Biochemist: The target is a type IV pilus assembly protein from Geobacteraceae.

Target: MIEQRRFHRVRFTAKSELNHNDITYQGQLENISLSGALVSCIDGIIVPQGEECTLTVYLDWENLPLRLVVEIIHASFTMVGMKFVSCDADTKGRLYKLMERVTTEPDRLRNELRLLDRESD

Starting nanobody, numbered sequentially: QVQLVESGGGLVQAGGSLRLSCGASGTTSSIVQMGWYRQASGKQRELVASIFSNGSKNYADSVKGRFTISRDNAKNTVYLQMNSLKPEDTAVYYCKALGFDGDRLKKYWGQGTQVTVSS

The predicted pose of the binder on its target:
């Protein structure tokens, strides 16, 4: 039984912030996919699994950061894994373009897009 | 939302050339692919050429070597240069964009532009 699609993760470091209930944690993106991310946080983080946060990712080549609503799926004191819950259409397209820029598996990324396109019917 | 406007169609003799343009407006940063499809009378719409945001291109076998797709990112415009046109290329040509609407991919179509190739 095929139960979930899997999106490849790409090692990519960028300055990031994770906001939870008006508390902002400074951190660094460690990897990213079309559906999720791993962030290391400098001062440690106390956010329970299942909580929603806002992830902001700062990109060196453009002024507008990526901003996504995320759900925490696992957390240790300094490492936080998350899945993307929502973002506007511009942000999702910019996420895809980021993946194109940094992926070492461009054919896999295109196949992931084709699968999403097939389901948009 | 994305809106697409085609231009450049018309009547041309076999062996001639045309250049189609498709300008995109609206939430254009969400667009990840643009391309051209065509529909001849009585036939299904078929892919002609597409271009991804990273510049990767795809062509139908029937147009390889004759048609070239290109993009001007600054203007959010794609072009289809059509050379060595044949009567079989006669069709309505549609611009298509594929872009995210939230987490879903959405297909956007232009109104179409008629290309007629006379023998």
């Amino acid at each position: 039984m095929i139960e979930q699609r899997r999106f490849h993760r790409v090692r990519f470091t960028a300055k990031s912030e994770l906001n939870h209930n008006d508390i902002t944690y400074q951190g660094q993106l460690e990897n990213i996919s079309l559906s999720g991310a791993l962030v290391s946080c400098i001062d440690g983080i106390i956010v329970p699994q299942g909580e929603e946060c806002t992830l902001t990712v700062y990109l060196d080549w453009e002024n507008l950061p990526l901003r996504l609503v995320v759900e925490i799926i696992h957390a240790s004191f300094t490492m936080v894994g998350m899945k993307f819950v929502s973002c506007d259409a511009d942000t999702k397209g910019r996420l895809y373009k980021l993946m194109e820029r940094v992926t070492t598996e461009p054919d896999r990324l295109r196949n992931e897009l084709r699968l999403l396109d097939r389901e948009s019917d | 939302q994305v809106q697409l406007v085609e231009s450049g169609g018309g009547l041309v003799q076999a062996g001639g050339s045309l250049r189609l343009s498709c300008g995109a407006s609206g939430t254009t940063s969400s667009i990840v692919q643009m391309g051209w499809y065509r529909q001849a009378s009585g036939k299904q719409r078929e892919l002609v050429a597409s271009i991804f945001s990273n510049g990767s291109k795809n062509y139908a076998d029937s147009v390889k070597g004759r048609f070239t797709i290109s993009r001007d990112n600054a203007k959010n415009t794609v072009y289809l240069q059509m050379n060595s046109l044949k009567p079989e290329d006669t069709a309505v040509y549609y611009c298509k964009a594929l872009g995210f609407d939230g987490d879903r991919l959405k297909k956007y179509w232009g109104q179409g532009t008629q290309v007629t190739v006379s023998s």

Structural biologist: Every structure and binding effect here is computed, not measured.

Biochemist: Round one puts tyrosine in place of Lys107, a CDR3 residue that forms salt bridges with the target's Asp117 and Asp121. What happens?

Structural biologist: Predicted affinity is much lower, and no reliable pose emerges. Those acids probably need a positive partner, which tyrosine cannot supply.

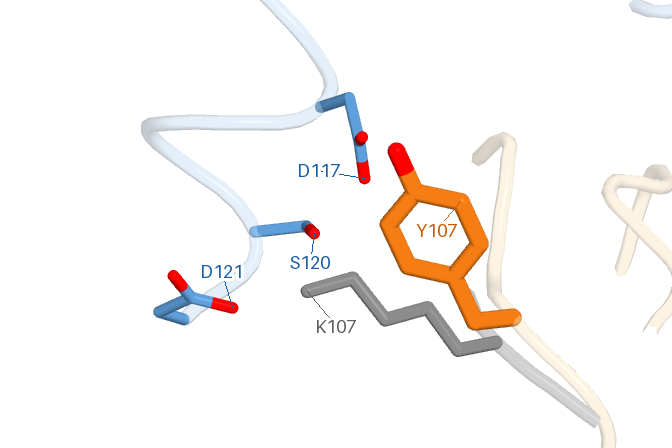
Tyrosine (orange) in place of Lys107 (gray), overlaid on the parent's pose, with target Asp117, Ser120 and Asp121 (blue). In every panel, a dashed line is a polar contact in that particular model; only those that persist from model to model count as bonds in the text.

Biochemist: What about threonine in place of Ser30, which rests against target Ala89 from CDR1?

Structural biologist: It is predicted to weaken binding. The pose is uncertain, so the cost of the extra methyl group goes unexplained.

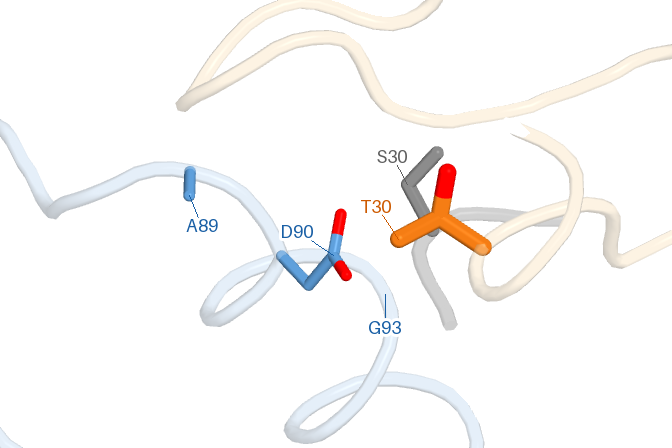
Threonine in place of Ser30, with target Ala89 and Asp90.

Biochemist: And glutamine in place of Leu98, which lies against target Asp117 from CDR3?

Structural biologist: The modelled interface deteriorates sharply, leaving no dependable pose. Despite the neighbouring acid, this position may need nonpolar packing.

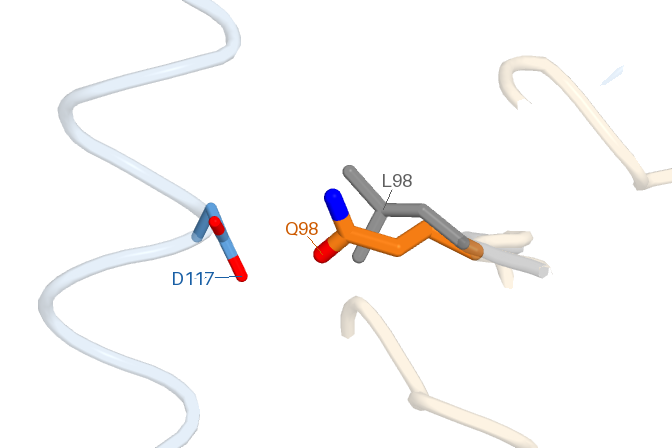
Glutamine in place of Leu98, overlaid on the parent's pose, with target Asp117.

Biochemist: Round four tries aspartate in place of Asn58, a CDR2 residue with no consistent target contact.

Structural biologist: Predicted affinity is higher, and this becomes the parent sequence. Asp58 forms a salt bridge with target Arg114, the likely source of the gain. Elsewhere, binder Lys96 pairs with target Asp117, while CDR1 loses contacts with target Ala89 and Asp90.

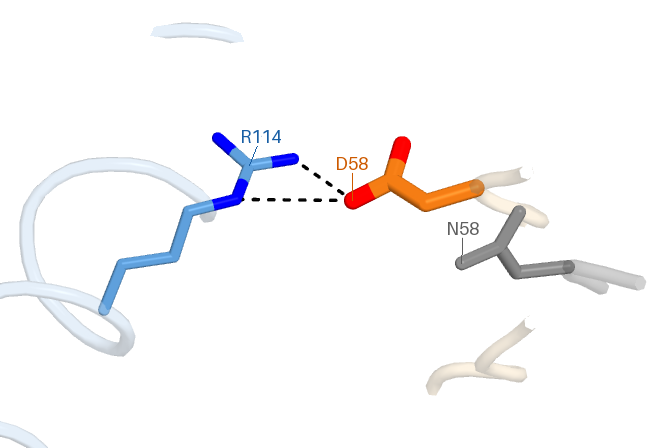
Aspartate in place of Asn58, with target Arg114.

Biochemist: Next come tryptophan in place of Leu98 and valine in place of Leu105. Both CDR3 leucines touch target Leu113 and Asp117, and Leu105 also reaches target Leu116.

Structural biologist: Together they are predicted to weaken binding. Val105 keeps its partners and adds a backbone hydrogen bond to target Leu116, but Trp98 only grazes Asp117, and binder Asp58 loses its salt bridge. Tryptophan may fit poorly, though neither edit is isolated.

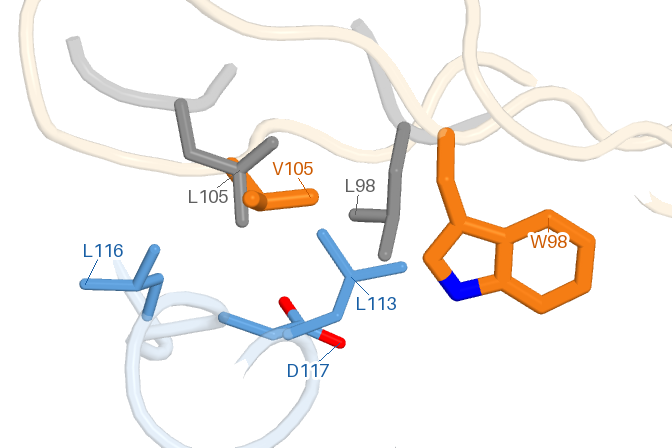
Tryptophan in place of Leu98 and valine in place of Leu105, with target Leu113, Leu116 and Asp117.

Biochemist: How does tyrosine fare in place of Phe100, the CDR3 ring against target Lys92, Gly93, Tyr96 and Leu113?

Structural biologist: The modelled interface deteriorates. The ring loses target Tyr96 and Leu113, suggesting that a hydroxyl is unwelcome in that hydrophobic patch.

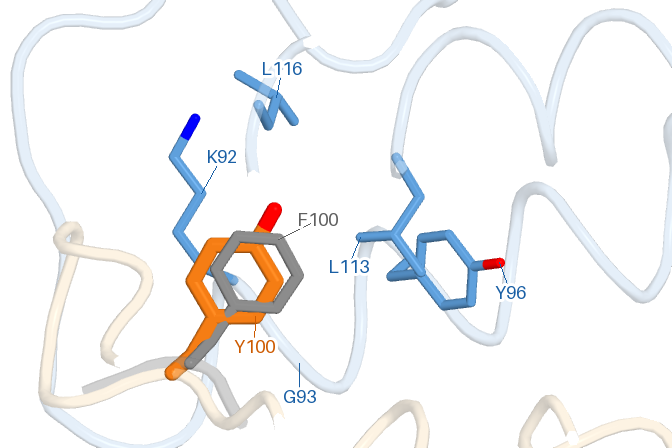
Tyrosine in place of Phe100, with target Lys92, Gly93, Tyr96 and Leu113.

Biochemist: And serine in place of Phe52, which leans on target Arg110 and Leu113 from CDR2?

Structural biologist: Predicted affinity is essentially unchanged, so the parent sequence stays. Serine loses both contacts and merely brushes target Glu100, which implies that the ring contributes little overall.

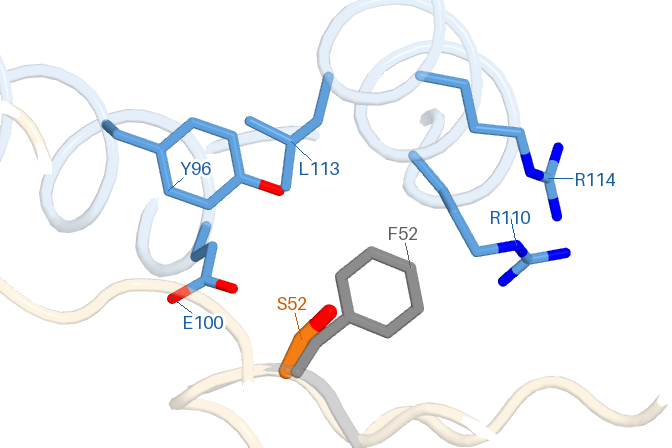
Serine in place of Phe52, with target Glu100, Arg110 and Leu113.

Biochemist: Round eight has tyrosine in place of Val32, a CDR1 residue nestled against target Tyr96 and Leu113.

Structural biologist: That is predicted to weaken binding greatly. No trustworthy pose results, but the ring is plausibly too large for valine's space.

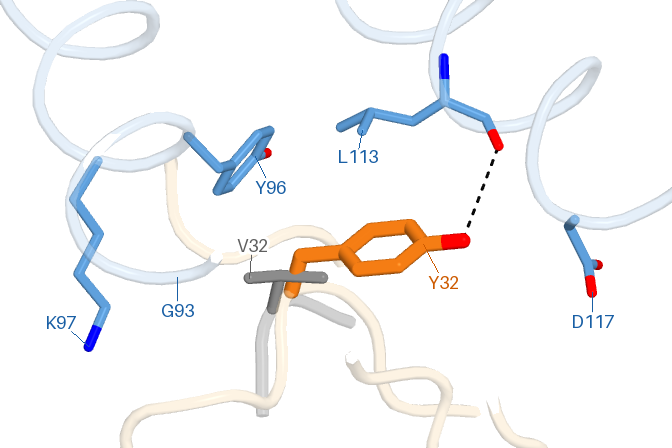
Tyrosine in place of Val32, with target Tyr96 and Leu113.

Biochemist: What of phenylalanine in place of that same Val32, plus arginine in place of Leu105, which contacts target Leu113, Leu116 and Asp117?

Structural biologist: Predicted affinity is far lower, with no settled pose. Crowding at 32 would agree with the tyrosine result, but a charge beside the target's leucines could also hurt.

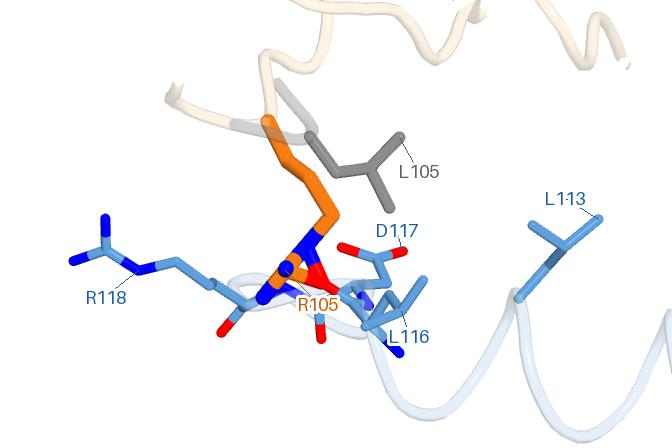
Arginine in place of Leu105, with target Leu113, Leu116 and Asp117.

Biochemist: Tyrosine in place of Lys107 comes up again, now with binder Asp58 present. The lysine still pairs with target Asp117 and Asp121, and also hydrogen-bonds to Asp117's backbone.

Structural biologist: The modelled interface again deteriorates severely, without a reliable pose. The same result in two backgrounds supports a need for those salt bridges.

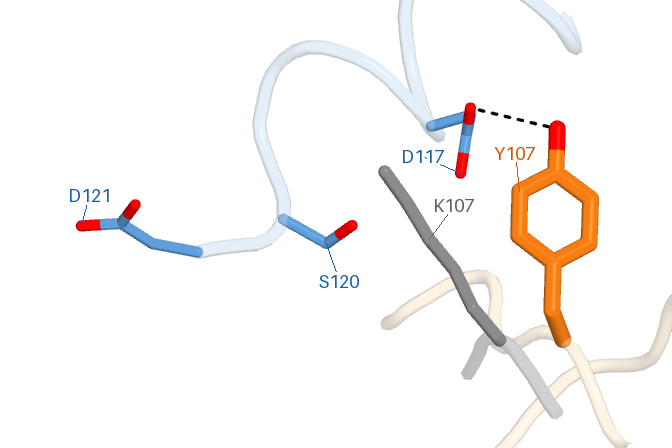
Tyrosine in place of Lys107, with target Asp117, Ser120 and Asp121.

Biochemist: Round eleven combines arginine in place of Ser29 in CDR1 with glycine in place of Asn54 in CDR2. Their backbones hydrogen-bond to target Lys97 and Glu100, respectively, and Asn54 also rests against Glu100.

Structural biologist: The pair is predicted to strengthen binding, and both edits carry forward. Both backbone bonds persist and nothing new appears, so the contacts neither explain the gain nor show which edit supplies it.

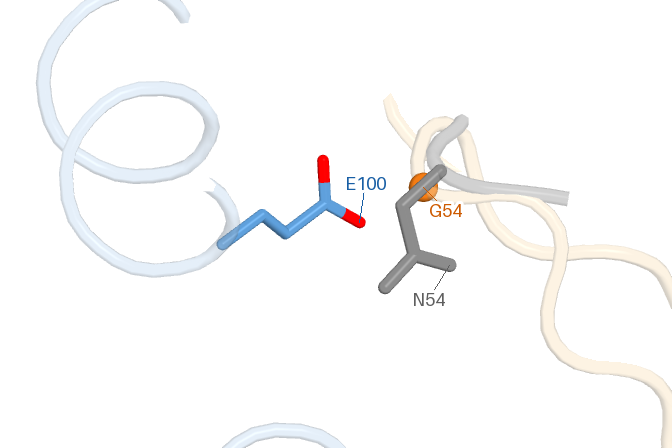
Glycine in place of Asn54, with target Glu100.

Biochemist: What about leucine in place of Asp103? In the parent sequence, this CDR3 residue only skims target Val85, Ser86, Cys87 and Lys92.

Structural biologist: The modelled interface improves, and Leu103 joins the parent sequence. It settles against target Phe84, Val85, Ser86 and Cys87, a strand and the start of a loop that apparently suit a nonpolar partner better than an acid.

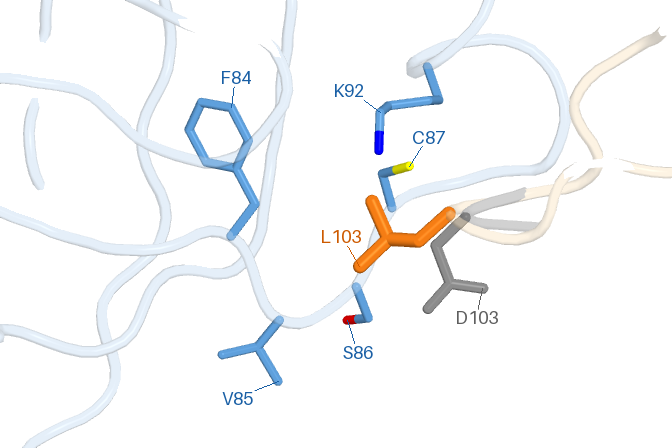
Leucine in place of Asp103, with target Phe84 through Cys87.

Biochemist: Next are valine in place of Phe52, which touches target Arg110 and Leu113, and isoleucine in place of Leu98, which touches target Leu113 and Asp117.

Structural biologist: Predicted affinity is lower. Val52 makes only glancing contacts, Ile98 keeps just Asp117, and binder Phe100 loses target Gly93 and Tyr96, despite some gains elsewhere. Since serine is tolerated at 52, isoleucine's different branching may be responsible, but this round cannot establish that.

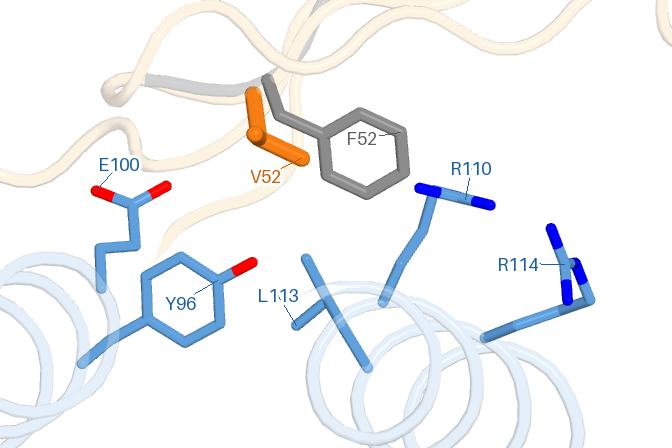
Valine in place of Phe52, with target Tyr96, Glu100, Arg110 and Leu113.

Biochemist: And histidine in place of Gly54, whose backbone hydrogen-bonds to target Glu100?

Structural biologist: The edit is predicted to weaken binding. Histidine keeps that bond and adds packing and another hydrogen bond to Glu100, so the contacts don't account for the loss. Perhaps the loop prefers glycine's backbone freedom.

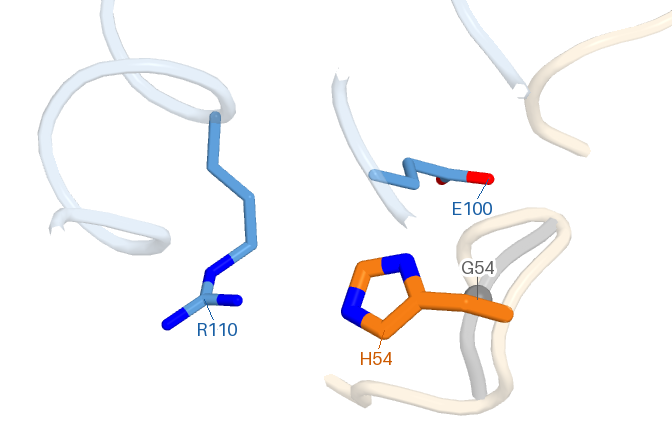
Histidine in place of Gly54, with target Glu100 and Arg110.

Biochemist: What happens with glutamate in place of Leu103, which lies along target Phe84 through Cys87?

Structural biologist: The modelled interface deteriorates. Glutamate retains only Val85 and Ser86. Both acids trail leucine here, consistent with a preference for hydrophobic packing.

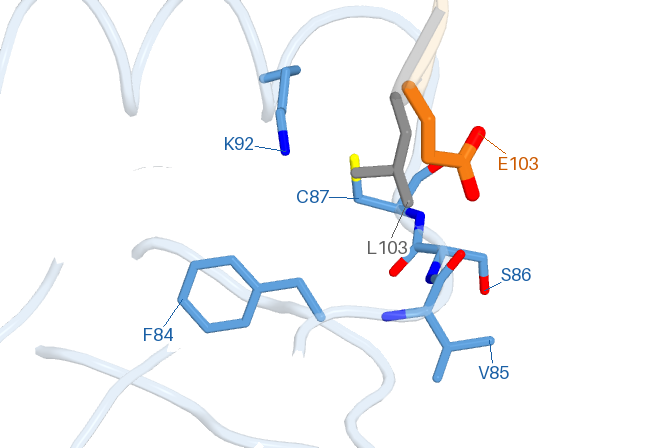
Glutamate in place of Leu103, with target Phe84 through Cys87.

Biochemist: Round sixteen puts lysine in place of Arg29 and aspartate in place of Leu105. Arg29 now has a salt bridge to target Asp90 besides its backbone bond to Lys97, while Leu105 contacts target Leu113, Leu116 and Asp117.

Structural biologist: Predicted affinity is much lower, and the pose is unresolved. Lysine preserves the charge at 29, so an acid facing the target's leucines and Asp117 is the likelier cause, though the edits are not separated.

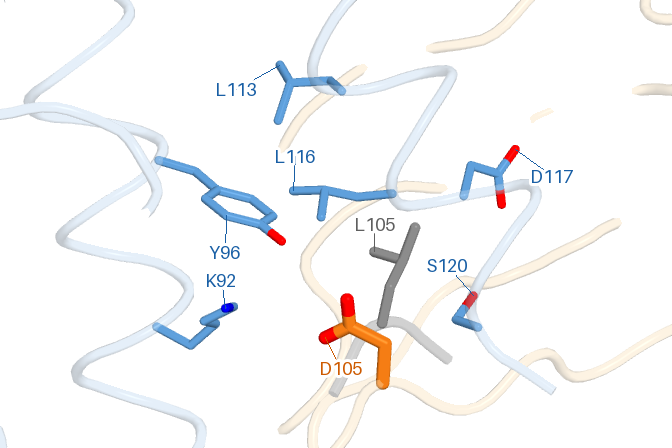
Aspartate in place of Leu105, with target Leu113, Leu116 and Asp117.

Biochemist: Which design comes out best overall?

Structural biologist: The one from round twelve, carrying Arg29, Gly54, Asp58 and Leu103. Its predicted affinity is far higher than the starting nanobody's, and its interface is modelled with confidence.

Its sequence is: QVQLVESGGGLVQAGGSLRLSCGASGTTRSIVQMGWYRQASGKQRELVASIFSGGSKDYADSVKGRFTISRDNAKNTVYLQMNSLKPEDTAVYYCKALGFDGLRLKKYWGQGTQVTVSS

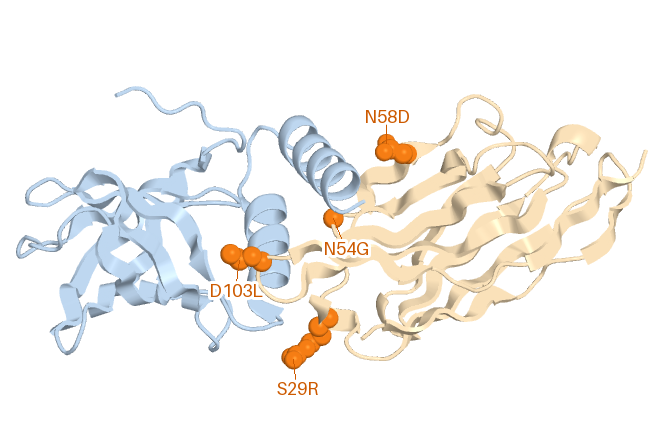
The final complex, with the target pale blue, the binder pale orange and the changed side chains as orange spheres.

Biochemist: So what does this target want from a binder?

Structural biologist: The predictions favor a snug hydrophobic centre, with binder Val32, Leu98, Phe100 and Leu105 against the target's helical surface around Tyr96, Leu113 and Leu116. Binder Leu103 extends that packing to the target's strand.

Around it, they favor complementary charges: binder Lys107 facing target Asp117 and Asp121, and binder Asp58 facing target Arg114. The binder's Arg29 and Gly54 are favored as a pair, while its ring at 52 appears dispensable.

On the binder, they argue against losing the charge at 107, aromatic bulk at 32, a hydroxyl on the ring at 100, acids at 103, threonine at 30 and histidine at 54. They also favor keeping leucine at 98 and 105, although 105 changes only alongside other edits.